User: The target is HPr-rel-A system PqqD family protein, from Ignavibacteria, and the binder is an antibody Fv, numbered sequentially along each chain.
Target sequence: MVNFIIPENIAISESGFLFLAGTGETFTLNQIGKEIFNLIRSKSSEEEIINSIVNDYDIDKATAHKDFADFISQLKHYSILKEA
Starting VH and VL: VH: QVQLVQSGAEVKKPGSSVKVSCKASGGNFSNYIISWVRQAPGQGLEWMGWIYPLEGITNYAQKFQGRVIITADESSNTAYMELNSLKSEDTAVYYCAKVLQLKLSSGIIIRYVIPDIWGQGTMVTVSS VL: DIVLTQTPLSLPVSLGDQASISCRSSQSLLLSSGDNRLHWYLQKPGQSPKLLIYKASNRASGVPDRFSGSGSGTDFTLKISRVEAEDLGVYFCSQSVSSSSITFGAGTKLELK

Here is the predicted structure of the unmutated complex.
């Protein structure tokens, strides 16, 4: 079971905007990305997150897993989250 | 295709203010970061600040903090840079620019907050 | 402030020559992410600057592959494999280690002999 941690100095606005002061990079998350980010921050499990995506966006579970994995990989690449 | 069109040249007296406009066409203005950079005659480039219009978030270079005000009007797709207490050394071409942004496969937009698409420039001359 | 020093200040060339422009930084531009926050711009006479290379080696959209960037840390190079007339102008390097402190080099003028 892999836990993801979003560093405490990273904040997301209501529009999905986030700014990394250290690197000067900015990001805008789409609606699904905002929901995933907030669920991770509230310490939801991967299964809880996948179920929420399936319910909210009417997509199959396999697609939700793939989209979640791609999203997490990109957030890790840019140091927006890390594995605990 | 994004284009940025700036207001026309201005001649100003020392101690006055100037407000330069930058109108965007094409693309999604609210999601752009608009940066301002100036270039004195025969000299290099000097970054002034940027704005994210959707949130009204600004970041100013320390040299200009307290003298520059960067704003945006989403309804007209226009950013503004106002520089106060003008001096002769403020004589320059003032550029607006959209910062570089990329859309990732996940749908995340990443921005490297550096100028990408530039306006044509606005000459501001400050003389007594 | 991070100071960027470009050499040479003037680079006379013939069309078809290879050109090489250096940018040296007073501080390392290499972030812990592995990114080098050094960028290259071209300003043609009477025009606005144009982004050529970002993060040391990535070509911006629409930039021909005769332009290449290299280097890391404090020493960076822009190369043009075969200079064309449209490449003439002033080249600037720029750094963006912090989003609140962006600086530019003084420029290198690429001009015909």
């Amino acid at each position: 079971m892999v836990n993801f941690i979003i560093p405490e100095n990273i904040a997301i606005s209501e529009s999905g905007f986030l700014f990394l002061a250290g690197t000067g990079e900015t990001f805008t998350l789409n609606q699904i990305g905002k929901e995933i980010f907030n669920l991770i921050r509230s310490k939801s499990s991967e299964e809880e997150i996948i179920n929420s995506i399936v319910n909210d966006y009417d997509i199959d579970k396999a697609t939700a897993h793939k989209d979640f994995a791609d999203f997490i990989s990109q957030l890790k690449h840019y140091s927006i989250l890390k594995e605990a | 295709q994004v284009q940025l069109v700036q207001s026309g040249a201005e001649v100003k007296k020392p101690g006055s203010s100037v407000k330069v406009s930058c109108k965007a066409s094409g693309g999604n203005f609210s999601n752009y970061i608009i940066s301002w950079v100036r270039q004195a005659p025969g000299q290099g480039l000097e970054w002034m600040g940027w704005i994210y219009p959707l949130e009204g978030i600004t970041n100013y270079a320390q040299k200009f903090q307290g003298r520059v005000i960067i704003t945006a009007d989403e309804s007209s797709n226009t950013a503004y840079m106002e520089l106060n207490s003008l001096k002769s050394e403020d004589t320059a071409v003032y550029y607006c620019a959209k910062v570089l942004q990329l859309k990732l496969s996940s749908g995340i937009i990443i921005r490297y907050v550096i100028p990408d698409i530039w306006g044509q420039g606005t000459m501001v001359t400050v003389s007594s | 402030d991070i100071v960027l020093t470009q050499t040479p200040l003037s680079l006379p060339v013939s069309l078809g020559d290879q050109a090489s422009i250096s940018c040296r930084s007073s501080q390392s531009l290499l972030l812990s992410s592995g990114d080098n926050r050094l960028h290259w711009y071209l300003q043609k006479p009477g025009q606005s600057p144009k982004l050529l290379i970002y993060k040391a080696s990535n070509r911006a959209s629409g930039v021909p592959d005769r332009f290449s960037g290299s280097g890391s840390g404090t020493d960076f190079t822009l190369k043009i494999s075969r200079v064309e007339a449209e490449d003439l102008g002033v080249y600037f390097c720029s750094q963006s280690v912090s989003s609140s402190s962006i600086t530019f080099g003084a420029g290198t003028k690429l001009e015909l002999k």
All structures and outcomes discussed here are computed predictions; none has been measured in an experiment. Should I prioritize VH S106P + VL L31G, in CDR-H3 and CDR-L1, when choosing which binders to make?

Model: No, deprioritize it; predicted binding falls. In the starting design, VH S106 touches F71 on a target helix and hydrogen-bonds to Q74 through both backbone and side chain. P106 loses all of that, and G31 loses L31's contact with target T23. Proline has no hydroxyl and no backbone NH, which probably hurts here, but the two mutations aren't separated. The start remains the working design.

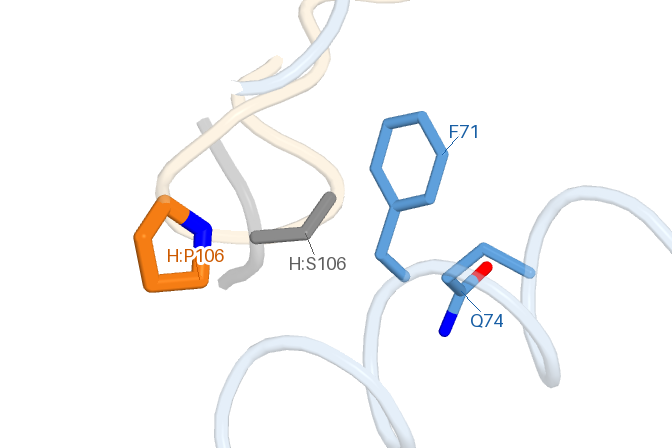
Close-up of VH S106P near target F71 and Q74, with the old side chain gray, the new one orange and the target blue. Each close-up shows one of several predicted models, with close polar atoms joined by dashes; the description keeps to bonds found in a majority of the models.

User: True or false: relative to the working design, VH Y52F in CDR-H2 would favor binding to the target.

Model: False; binding is predicted to be unaffected. Y52 lies against F17 on a target strand, and F52 does the same. The ring stays and only the hydroxyl goes, and that hydroxyl had no contact of its own, so it is probably dispensable. VH I33 and W50 lose their contacts with target T26 and F19, at no visible cost. Y52 stays for now.

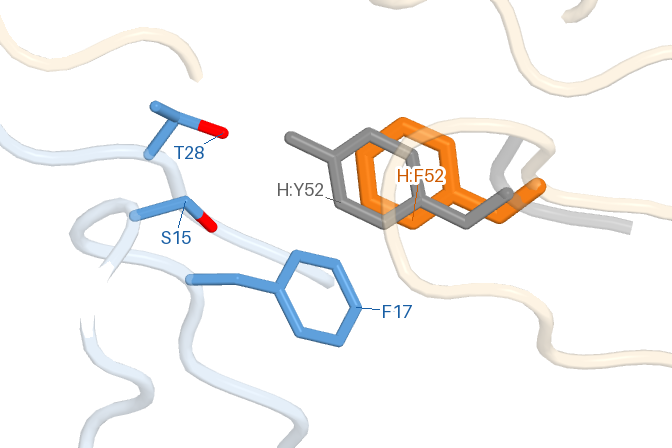
Close-up of VH Y52F near target S15, F17 and T28.

User: What happens to binding of the target when the binder carries VH S105G + S106T, two neighbors in CDR-H3?

Model: Binding probably stays level. G105 gives up the hydrogen bond S105 made to target Q74. T106 keeps a hydrogen bond to Q74 and still touches F71, while adding contact with D70. Threonine keeps serine's hydroxyl and brings an extra methyl, which may offset what is lost next door. Neither mutation is carried forward.

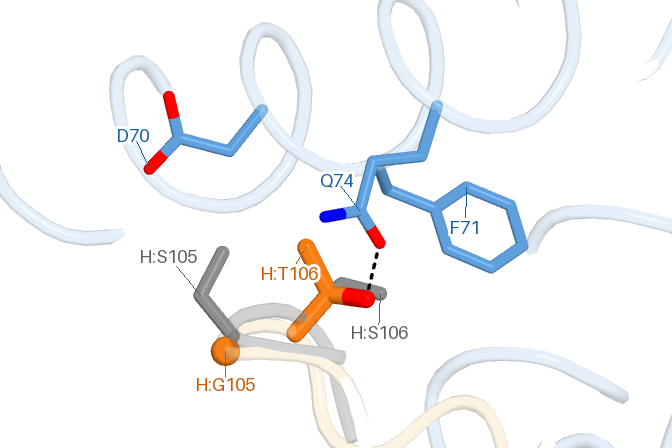
Close-up of VH S105G and S106T near target D70, F71 and Q74.

User: Classify the effect of VH Y52F + E55D, both in CDR-H2, on binding to the target as increased, decreased, or unchanged.

Model: Increased, according to the prediction. F52 again sits on target F17, and D55 keeps E55's hydrogen bonds to S13 and S15. VH I33 and W50 now reach F17 too. Since Y52F alone changed nothing, the shorter acid at 55 is the likelier source of the gain, perhaps with help from the pairing. Both mutations enter the working design.

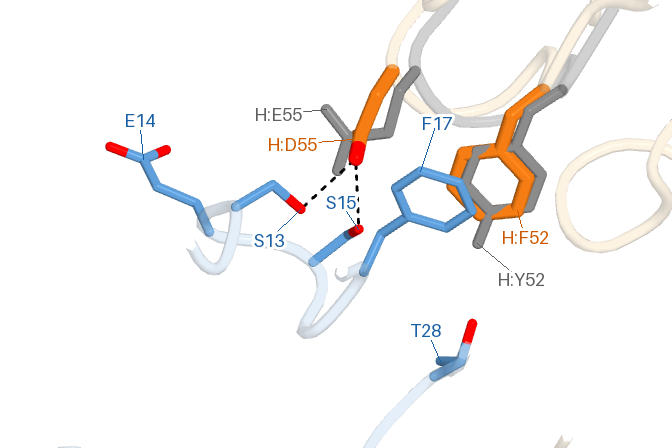
Close-up of VH Y52F and E55D near target S13, E14, S15 and F17.

User: Is it correct to say that the VH I109Y + VL S99Y variant, in CDR-H3 and CDR-L3, outperforms the working design in binding the target?

Model: Incorrect; it is expected to underperform. VH Y109 keeps the backbone pairing with target T28 that I109 had. VL S99 touched F19 and A21 and hydrogen-bonded to A21's backbone; Y99 still touches both, plus G24, but its hydrogen bonds are gone. The larger ring may fit poorly where a small side chain sat, though the blame could be shared with position 109. The working design stands.

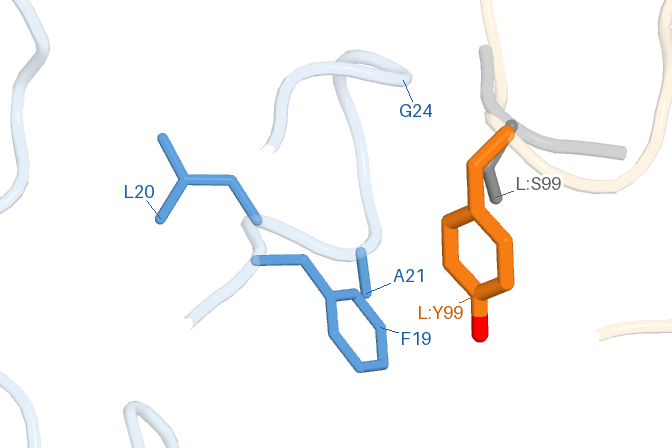
Close-up of VL S99Y near target F19, A21 and G24.

User: Does VH D55E + VL L31D make this binder a weaker binder of the target?

Model: Yes, weaker, by prediction. VH E55 still hydrogen-bonds to target S13 and S15 and now touches F17, but I33 and W50 lose their contacts with F17. VL D31 stays against T23, where L31 was. An added negative charge in CDR-L1 may be unwelcome with target E25 close by. The two effects can't be separated, and D55 and L31 are kept.

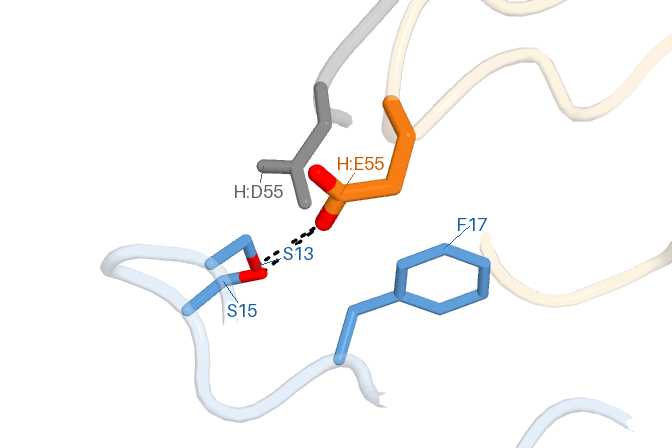
Close-up of VH D55E near target S13, S15 and F17.

User: Should I prioritize VH S105G on its own when choosing which binders to make?

Model: No particular reason; predicted binding is unchanged. S105 hydrogen-bonds to target Q74, while G105 has no side chain to do so and only grazes it. VH L104 also loses contact with Y78. As S106 still holds Q74, the bond from 105 is probably redundant. S105 stays in the working design.

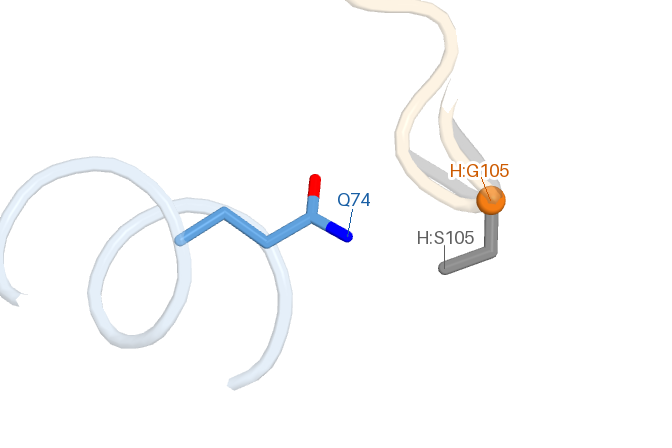
Close-up of VH S105G near target Q74.

User: True or false: relative to the working design, VH D55Y + I108W, in CDR-H2 and CDR-H3, would favor binding to the target.

Model: False; it is predicted to disfavor binding. Y55 trades D55's hydrogen bonds to target S13 and S15 for contact with F17. W108 still covers L29 and F71 and adds Q74 and L75, but leaves F27. Losing the acid that faces the two serines is a plausible cause, though the bulkier 108 may contribute. Neither mutation is kept.

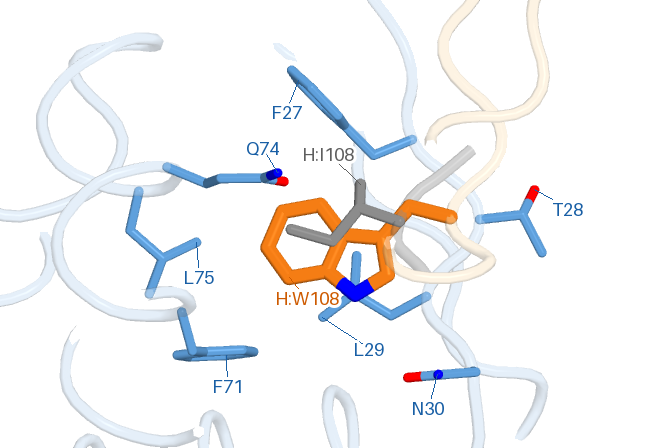
Close-up of VH I108W near target F27, L29, F71, Q74 and L75.

User: What happens to binding of the target when the binder carries VH F52L + VL S98D, in CDR-H2 and CDR-L3?

Model: Binding probably deteriorates. VH L52 still touches target F17, but W50 loses F17 and T26. VL S98 lay loosely along A21 to G24, and D98 makes no steady contact there. Leucine lacks the flat aromatic face that phenylalanine offers F17, which may matter, but the pair leaves the share of each mutation open. F52 and S98 remain.

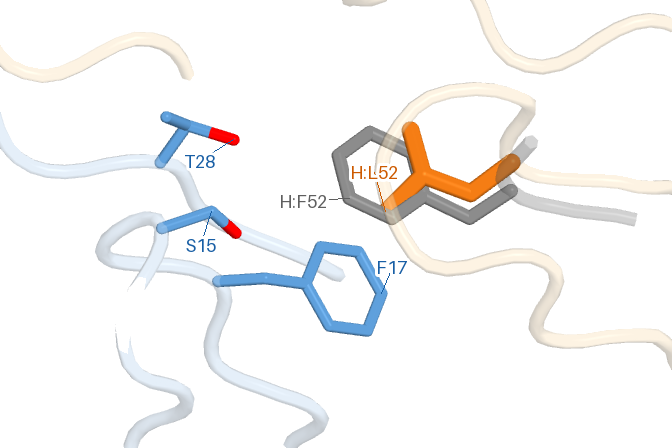
Close-up of VH F52L near target S15, F17 and T28.

User: Classify the effect of VH F52W on binding to the target as increased, decreased, or unchanged.

Model: Decreased, in the model's estimate. W52 keeps the contact with target F17 and even gains a hydrogen bond to S15, while VH R111 loses its side-chain bond to T26. These contacts don't clearly explain the drop; tryptophan's extra size may simply suit the site less well. F52 stays in the working design.

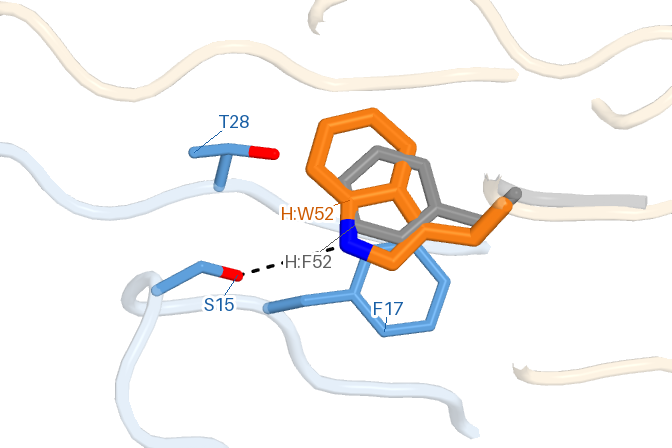
Close-up of VH F52W near target S15, F17 and T28.

User: Is it correct to say that the VL S33H variant, changed in CDR-L1, outperforms the working design in binding the target?

Model: Correct; it is predicted to outperform it by a wide margin. S33 only brushes target H77. H33 lies against H77 and Y78 on the target's helix and hydrogen-bonds to E25 on a strand. Histidine is both aromatic and polar, so it can plausibly serve both kinds of neighbor. As the only mutation, it earns the credit, and H33 joins the working design.

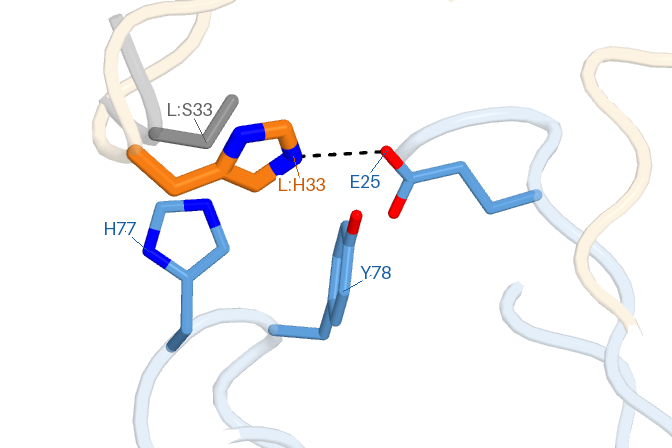
Close-up of VL S33H near target E25, H77 and Y78.

User: Does VH L104Y, in CDR-H3, make this binder a weaker binder of the target?

Model: Yes, and the predicted loss is large. Y104 still touches target Q74, as L104 did, but S105 loses its hydrogen bond to Q74 and S106 loses its backbone one. The bulkier, more polar side chain probably disturbs its neighbors' hold on the helix. The 105 bond alone seemed expendable earlier, so it is unlikely to be the whole story. L104 stays.

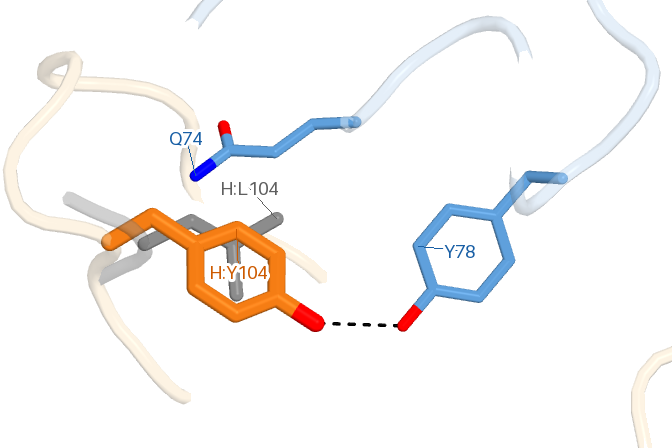
Close-up of VH L104Y near target Q74 and Y78.

User: Should I prioritize VH G107E, also in CDR-H3, when choosing which binders to make?

Model: No particular reason; binding is predicted to be unchanged. G107 barely meets target T28 and N30. E107 pairs with N30 through its backbone and touches I32, G33 and F71, but its negative charge lies near D67, and S105 and S106 lose hydrogen bonds to Q74. Gains and losses may cancel. G107 is retained.

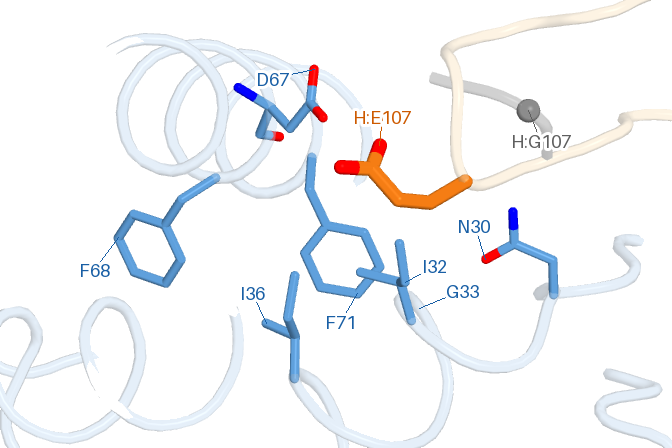
Close-up of VH G107E near target N30, I32, G33, D67 and F71.

User: True or false: relative to the working design, VH F52I + VL S98L would favor binding to the target.

Model: False; it is predicted to disfavor binding strongly. VH I52 still touches target F17, but W50 loses F17 and T26, and I57 loses F17. VL L98 settles against G22. Swapping an aromatic ring for a branched aliphatic chain may weaken the cluster around F17, though L98 could also be responsible. F52 and S98 stay.

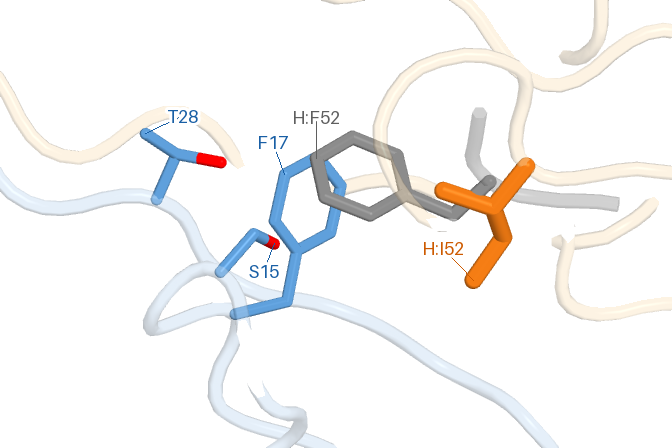
Close-up of VH F52I near target S15, F17 and T28.

User: What happens to binding of the target when the binder carries VH S106E + VL S99G, in CDR-H3 and CDR-L3?

Model: Binding probably deteriorates. VH E106 loses S106's contact with target F71 and both hydrogen bonds to Q74. VL G99 loses S99's hydrogen bonds to A21 and keeps only faint contact with the strand. Glutamate is larger than serine and charged, which may not suit this spot, but the mutations came together. Both serines are kept.

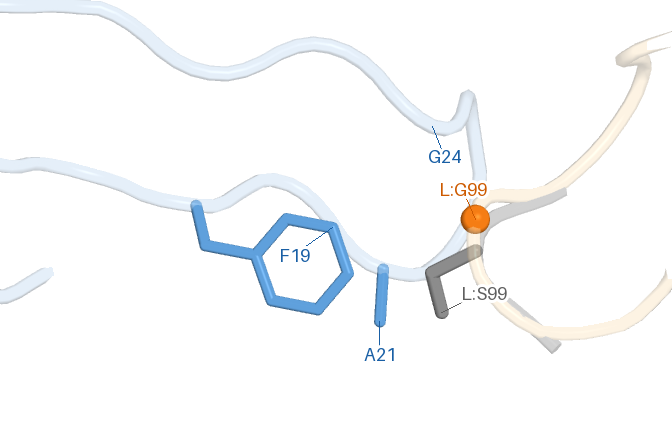
Close-up of VL S99G near target F19, A21 and G24.

User: Classify the effect of VH R111N + VL V97L, in CDR-H3 and CDR-L3, on binding to the target as increased, decreased, or unchanged.

Model: Increased, by prediction. VH N111 keeps R111's backbone pairing with target T26 and its hydrogen bonds to T26 and T28, and it also touches T26 and F27. VL L97 barely meets the target, much like V97. A shorter, uncharged polar side chain may suit the threonines better, but L97's share is untested. Both mutations enter the working design.

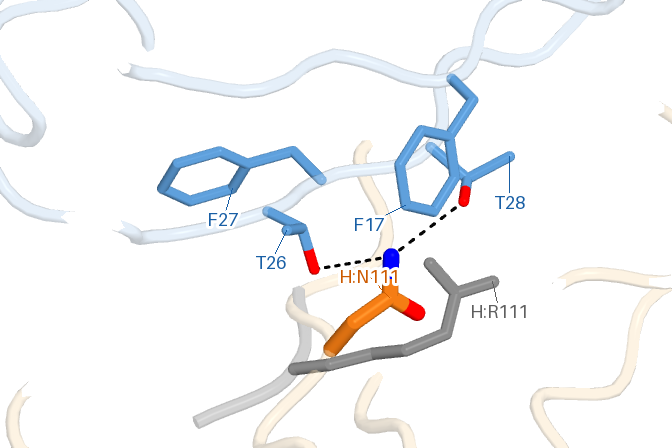
Close-up of VH R111N near target F17, T26, F27 and T28.

User: Is it correct to say that the VL R37N variant, changed in CDR-L1, outperforms the working design in binding the target?

Model: Incorrect; it is predicted to fall far short. R37 forms a salt bridge with target E25, and uncharged N37 cannot. VL K55 picks up a salt bridge with E25 instead, yet that apparently doesn't compensate. Losing the positive charge at 37 is the likely cause. R37 stays.

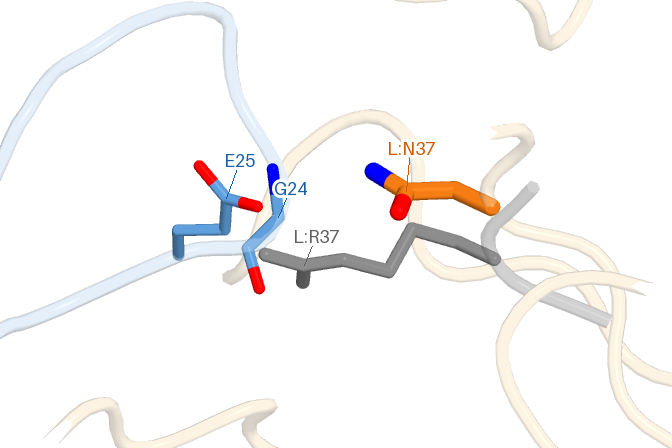
Close-up of VL R37N near target G24 and E25.

User: Which design is the overall best, then?

Model: The one carrying VH Y52F, E55D and R111N with VL S33H and V97L. It is predicted to bind far better than the start.
Final VH and VL: VH: QVQLVQSGAEVKKPGSSVKVSCKASGGNFSNYIISWVRQAPGQGLEWMGWIFPLDGITNYAQKFQGRVIITADESSNTAYMELNSLKSEDTAVYYCAKVLQLKLSSGIIINYVIPDIWGQGTMVTVSS VL: DIVLTQTPLSLPVSLGDQASISCRSSQSLLLSHGDNRLHWYLQKPGQSPKLLIYKASNRASGVPDRFSGSGSGTDFTLKISRVEAEDLGVYFCSQSLSSSSITFGAGTKLELK

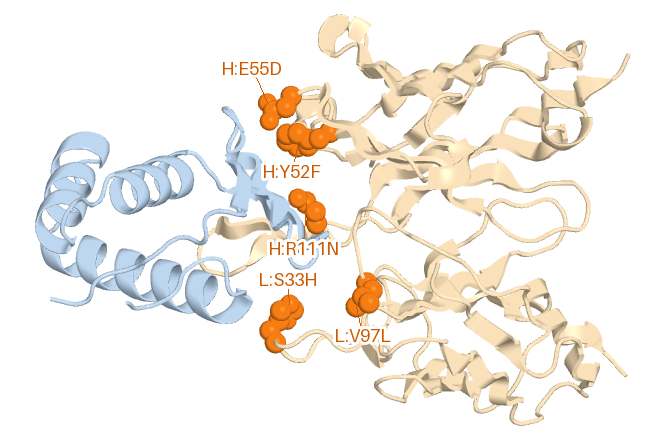
The whole final complex, with the target pale blue, the binder pale orange and the side chains that differ from the start as orange spheres.

User: What does this target want from a binder?

Model: The predictions favor three things.

First, an aromatic ring of moderate size at VH 52, against target F17. Tyrosine and phenylalanine score alike, while tryptophan does worse. Leucine and isoleucine also lose, though only alongside changes at VL 98. Nearby, VH 55 favors a short acid facing S13 and S15; the evidence for aspartate over glutamate is suggestive, since each test included another mutation.

Second, a CDR-H3 that fits the helix and strand closely. Keep leucine at VH 104, as tyrosine costs a lot. Keep a small hydroxyl side chain at 106, where proline and glutamate appear only in losing pairs. Positions 105 and 107 are forgiving: glycine is tolerated at the first, glutamate at the second. Asparagine at 111 looks good beside T26 and T28, with VL V97L as an untested partner.

Third, a light chain that answers E25. Arginine at VL 37 and histidine at VL 33 have the clearest support, each tested alone. Avoid removing the positive charge at 37, and be wary of adding a negative one at VL 31. Serine is the safer choice at VL 99, since tyrosine and glycine there both sit in losing pairs.